The target is the tRNA (adenine(58)-N(1))-methyltransferase TrmI.

Target sequence: MNLDNELIIVKTDNNKYLAVIDITKEFITNEGKFNFKDIKSIPSIVKSSTDQTFKIYRPTFKEFILLMKRGPQIIYPKDISQIVIEANISSSSKVLEIGTGSGALTLYLINILNGSGSLTTLDISKTNQRRAKKTIERYLSTQEMNVNYSLKFINQELNKFNFSDYVNEIDTVITDVPEPWEFFDKNIIDTDLFWVSYLPSITQVIKMKECLELNKFEDIEVKEVILRDWYLNKKIARPNNKLISHTGFLLSARYIKFD

Starting nanobody, numbered sequentially: QLQLVESGGGLVQPGGSLRLSCEASGFPVGMYLVGWYRQAPGKQRELVAYINSRGRTGYADSVKGRFTISRDNAKNTVYLQMNSLRPEDTAIYYCAKPGMNESFELTLYWGKGTPVTVSS

All structures and changes in binding here are computed, not measured.

Trial 1. The starting nanobody has no reliable placement on TrmI, so Arg54 in CDR2 has no assignable partners. What does reversing its charge with R54E do?

Prediction: Computed binding goes down. The placement stays uncertain, so contacts cannot explain the loss. Arg54 is kept.

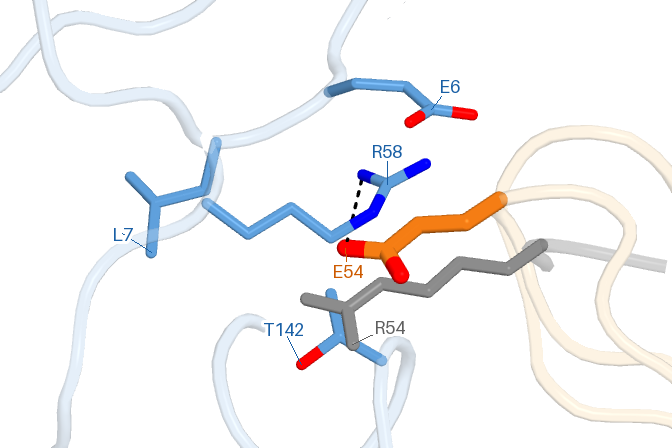
R54E, with the old side chain in gray, the new one in orange, and target Glu6, Leu7, Arg58 and Thr142 in blue. In every panel, a dashed line is a polar contact in that particular model; the text follows the consensus of the predictions, so the two can differ.

Trial 2. What about A96E, which puts an acid at the base of CDR3, where Ala96 also lacks defined contacts?

Prediction: The replacement is predicted to be deleterious. No dependable complex emerges to show why, and Ala96 stays.

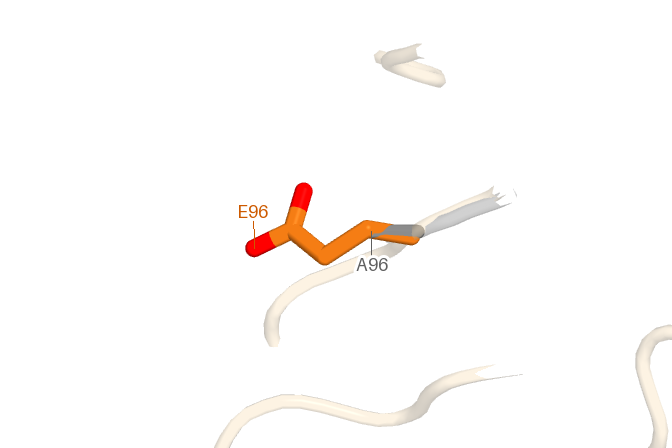
A96E, with the old binder laid onto the new pose and no target residue close enough to draw.

Trial 3. The partners of Leu106 in CDR3 are likewise unknown. How does making it polar with L106N fare?

Prediction: This is a predicted loss, with the docking still unresolved. The position may prefer a hydrophobic side chain, and leucine is retained.

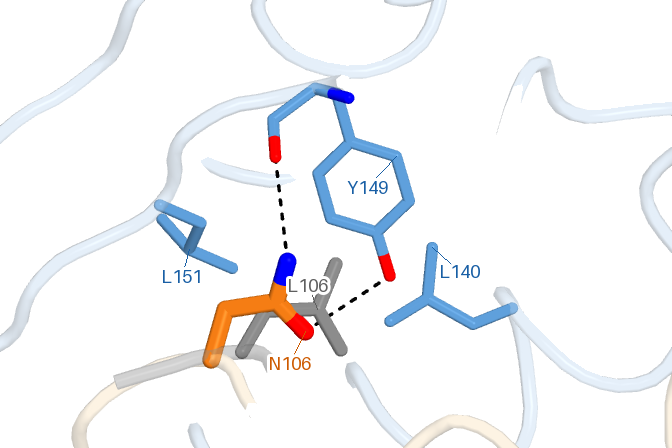
L106N beside target Leu140, Tyr149 and Leu151.

Trial 4. What follows when Y50K exchanges the ring of Tyr50 in CDR2, as yet unplaced, for a flexible, positively charged chain?

Prediction: Computed binding falls. The ring may matter, though there are no trustworthy contacts to confirm it. The start remains the best design so far.

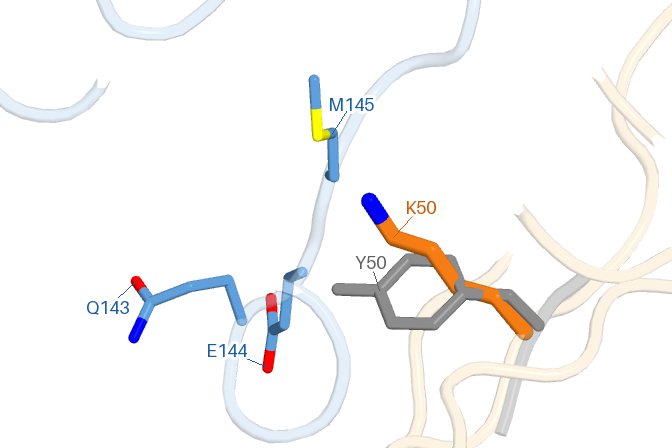
Y50K near target Gln143, Glu144 and Met145.

Trial 5. Met31 in CDR1 has no settled partners either. What is the effect of M31L?

Prediction: Computed binding goes up, and the nanobody now adopts a well-defined position, with Leu31 against target Asp4 and Asn5. The shorter, less flexible leucine may settle more readily there. M31L is carried forward.

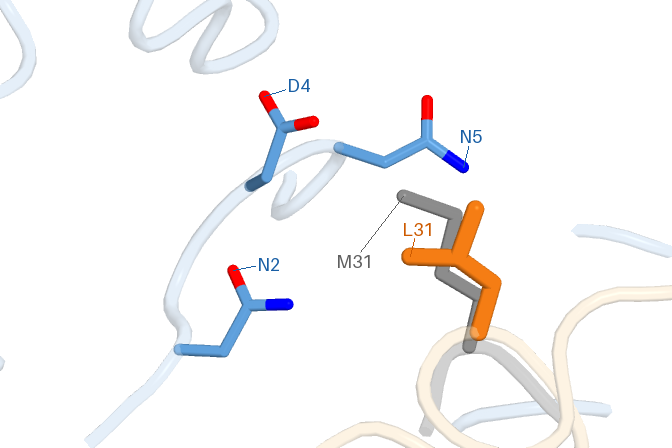
M31L near target Asn2, Asp4 and Asn5.

Trial 6. Asn52 in CDR2 rests on target Thr142 and hydrogen-bonds to its backbone. What does N52L do?

Prediction: The predicted loss is large, and the placement becomes unreliable again. Leucine is similar in size but its side chain cannot hydrogen-bond, which suggests that the amide helps anchor CDR2. Asn52 stays.

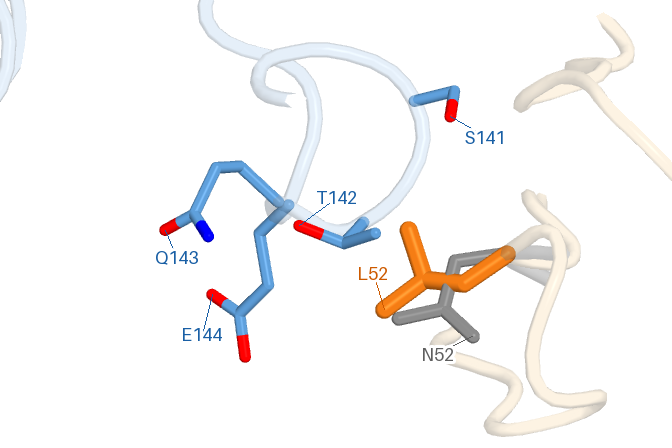
N52L beside target Ser141, Thr142, Gln143 and Glu144.

Trial 7. In CDR3, Phe104 touches target Lys133 and Phe153, while Leu106 touches Leu140 and Tyr149. Their backbones hydrogen-bond to a target strand at Phe153 and Leu151, respectively. How do F104G and L106Y fare together?

Prediction: The pair gives a large predicted gain. Gly104 gives up the ring's packing, Tyr106 extends its packing to target Leu151, and the backbone pairing survives. Elsewhere, the backbone of binder Leu33 gains a hydrogen bond to target Ser141, and binder Lys97 forms a salt bridge with target Glu137. Redistributing bulk may seat the loop better, but neither replacement can be credited alone. Both are carried forward.

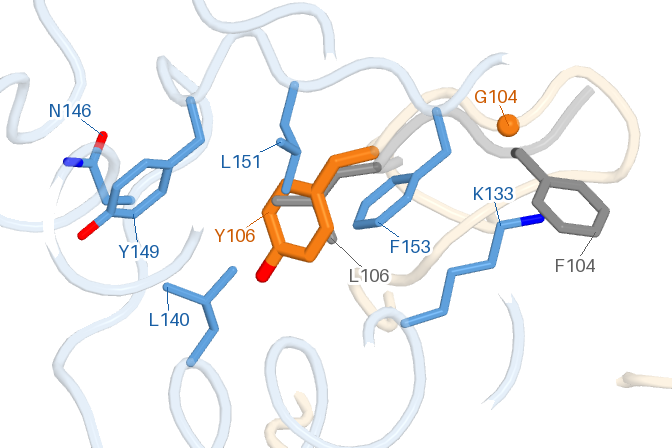
F104G and L106Y among target Lys133, Leu140, Tyr149, Leu151 and Phe153.

Trial 8. Binder Ala96 only grazes target Met145. What happens when A96Y enlarges it?

Prediction: Computed binding drops sharply. Tyr96 reaches Met145, but binder Pro98 loses that same residue and binder Leu108 leaves target Val147. The ring probably crowds its CDR3 neighbors out of place, and alanine is kept.

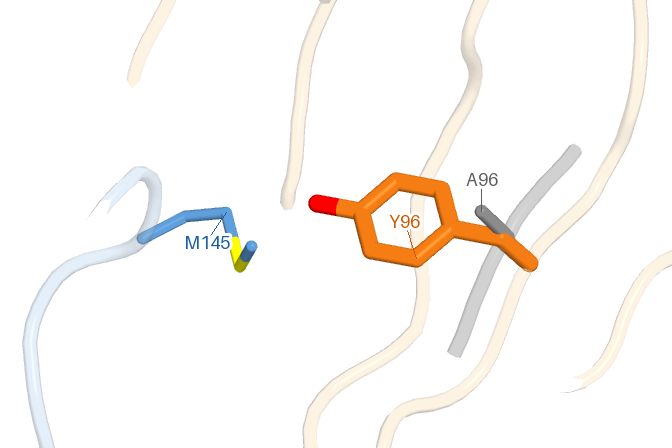
A96Y next to target Met145.

Trial 9. Binder Tyr50 now lies against Glu144 and Met145 in a target loop. What comes of Y50L?

Prediction: It is predicted to be strongly deleterious. Leu50 touches target Met145 and Val147 but not Glu144, which forms a salt bridge with binder Arg56. Binder Leu33 also picks up Val147, while losing Met145 and both its packing and hydrogen bond with Ser141. The flat ring seems to support an arrangement that these new contacts cannot make up for. Tyr50 stays.

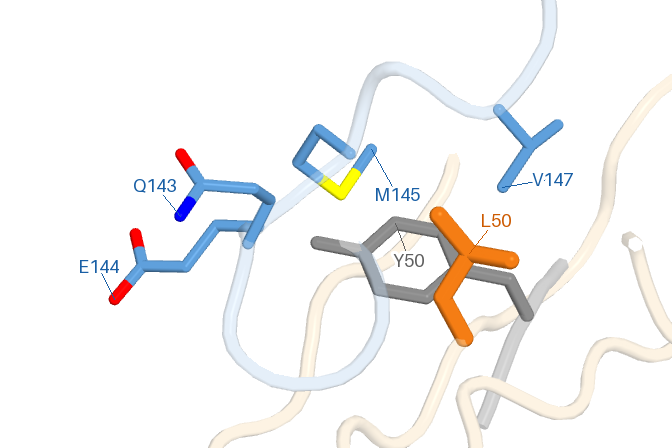
Y50L with target Gln143, Glu144, Met145 and Val147.

Trial 10. Binder Val34 makes marginal contact with target Met145. Binder Ser53 sits against target Ser141, hydrogen-bonding to its backbone through both side chain and main chain. What do V34M and S53Y do together?

Prediction: A large predicted loss results. Met34 still only skims Met145, and Tyr53 touches Ser141 without the hydrogen bonds. The nanobody shifts, breaking the polar links from its Leu33, Asn52 and Lys97 to target Ser141, Gln143 and Glu137, respectively. Losing the compact serine is a plausible cause, although V34M may contribute. Neither is kept.

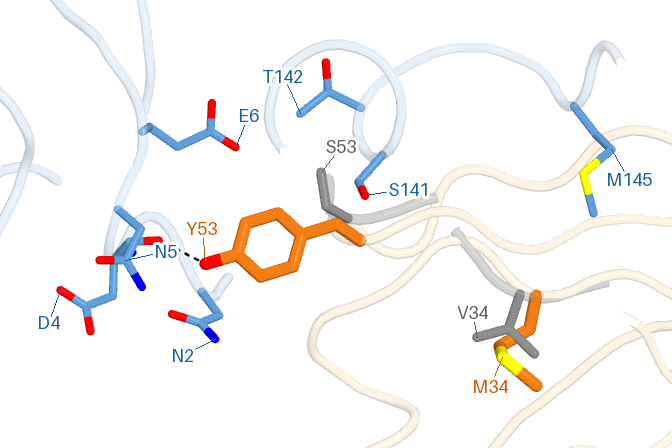
V34M and S53Y with target Asn5, Glu6, Ser141, Thr142 and Met145.

Trial 11. Met100 in CDR3 contacts target Lys133, Glu137, Leu151 and Phe153, and its backbone hydrogen-bonds to Glu137. How does M100F compare?

Prediction: The replacement is predicted to be beneficial. Phe100 preserves all these contacts and also reaches target Ile136. Its rigid ring likely fills the largely hydrophobic space between helix and strand more completely. M100F joins the best design so far.

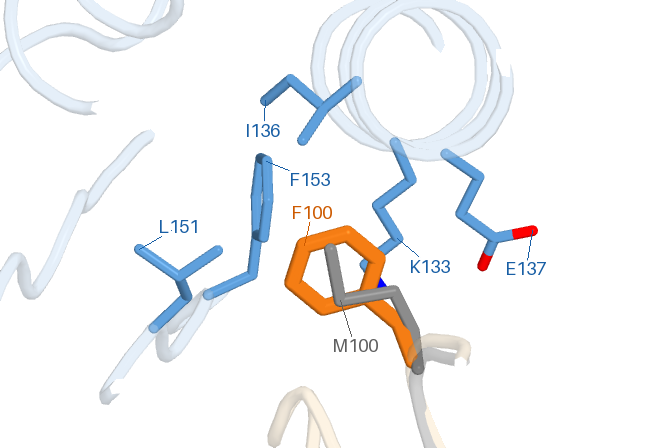
M100F among target Lys133, Ile136, Glu137, Leu151 and Phe153.

Trial 12. Binder Tyr106 lies across target Leu140, Tyr149 and Leu151. What does the larger ring of Y106W change?

Prediction: Computed binding is about the same. Trp106 keeps these contacts and the backbone bond to Leu151, and adds target Glu137, while binder Tyr37 meets target Met145. Tyrosine may already cover the useful part of this patch, and it is retained.

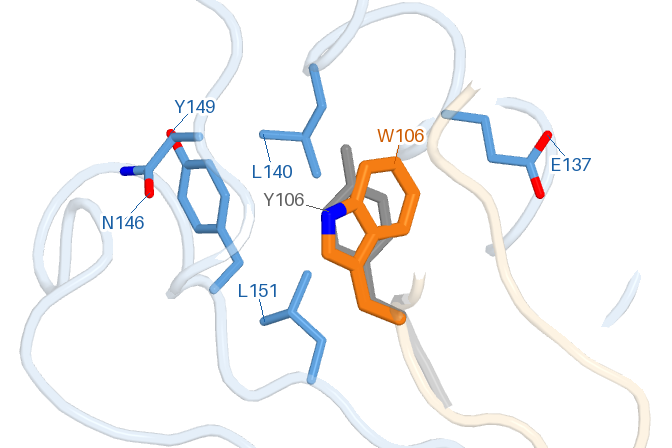
Y106W beside target Glu137, Leu140, Tyr149 and Leu151.

Trial 13. Tyr32 in CDR1 leans on the target helix at Glu137, Arg138 and Ser141, and binder Ser53 hydrogen-bonds to Ser141. What is the result of Y32W with S53D?

Prediction: Computed binding goes down steeply. Trp32 loses Ser141. Asp53 keeps the main-chain bond and touches target Thr142, but lacks serine's side-chain bond and sits near the negative target Glu6. Binder Leu31 also loses its contact with target Arg138, Asn52 its bond to Gln143, and Lys97 its salt bridge to Glu137. Charge repulsion, tryptophan's bulk or both could be responsible. The pair is dropped.

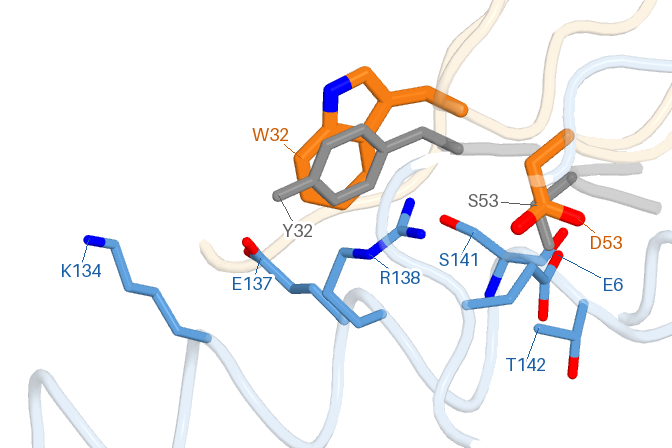
Y32W and S53D near target Glu6, Glu137, Arg138, Ser141 and Thr142.

Trial 14. Binder Tyr50 contacts target Glu144 and Met145. What if Y50F removes just its hydroxyl?

Prediction: The replacement is predicted to be neutral. Phe50 has the same partners, so, given the predicted losses with lysine and leucine, the ring appears to be what counts. Tyr50 stays.

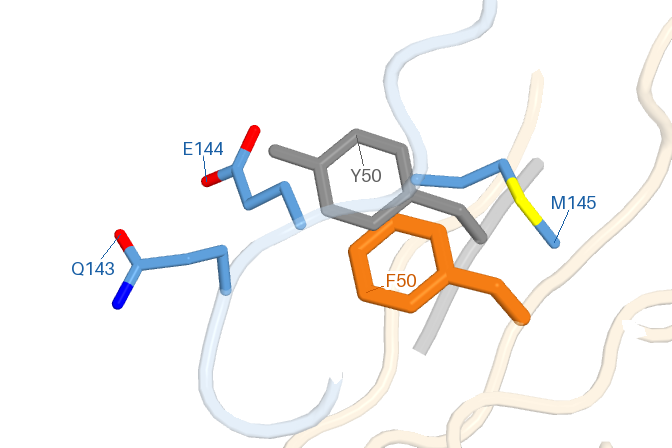
Y50F alongside target Gln143, Glu144 and Met145.

The best design overall comes from trial 11. It carries M31L, M100F, F104G and L106Y, and shows a large predicted gain over the start, with a confidently modelled interface.

Final sequence: QLQLVESGGGLVQPGGSLRLSCEASGFPVGLYLVGWYRQAPGKQRELVAYINSRGRTGYADSVKGRFTISRDNAKNTVYLQMNSLRPEDTAIYYCAKPGFNESGEYTLYWGKGTPVTVSS

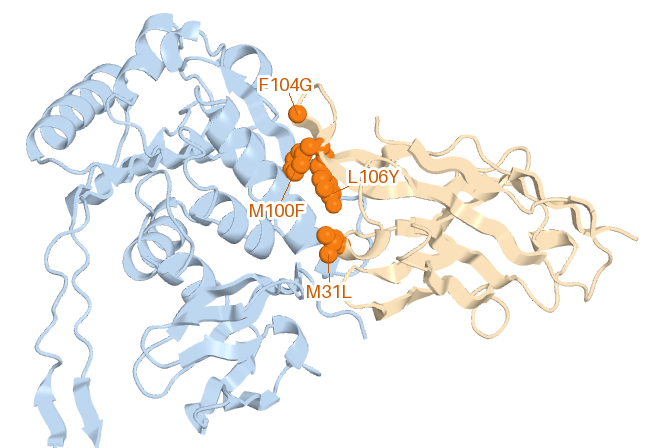
The final complex, with TrmI in pale blue, the nanobody in pale orange and the side chains that differ from the start as orange spheres.

The predictions favor a binder whose CDR3 backbone pairs with the target strand at Leu151 and Phe153, with aromatic side chains between that strand and the helix: phenylalanine at 100, and tyrosine or tryptophan at 106 in combination with Gly104. Binder Lys97 and Glu105 complement the charges of target Glu137 and Lys152.

Around target Ser141 to Met145, they favor small hydrogen-bonding residues, binder Asn52 and Ser53, and an aromatic ring at 50. In CDR1, leucine is preferred to methionine at 31, while Tyr32 and Leu33 rest on the helix. The replacements to avoid are a bulky or acidic residue at 96, leucine at 52, loss of the ring at 50 and, judging only from paired changes, bulk or negative charge at 53. Glutamate at 54 and asparagine at 106 are also disfavored, at least in the starting design.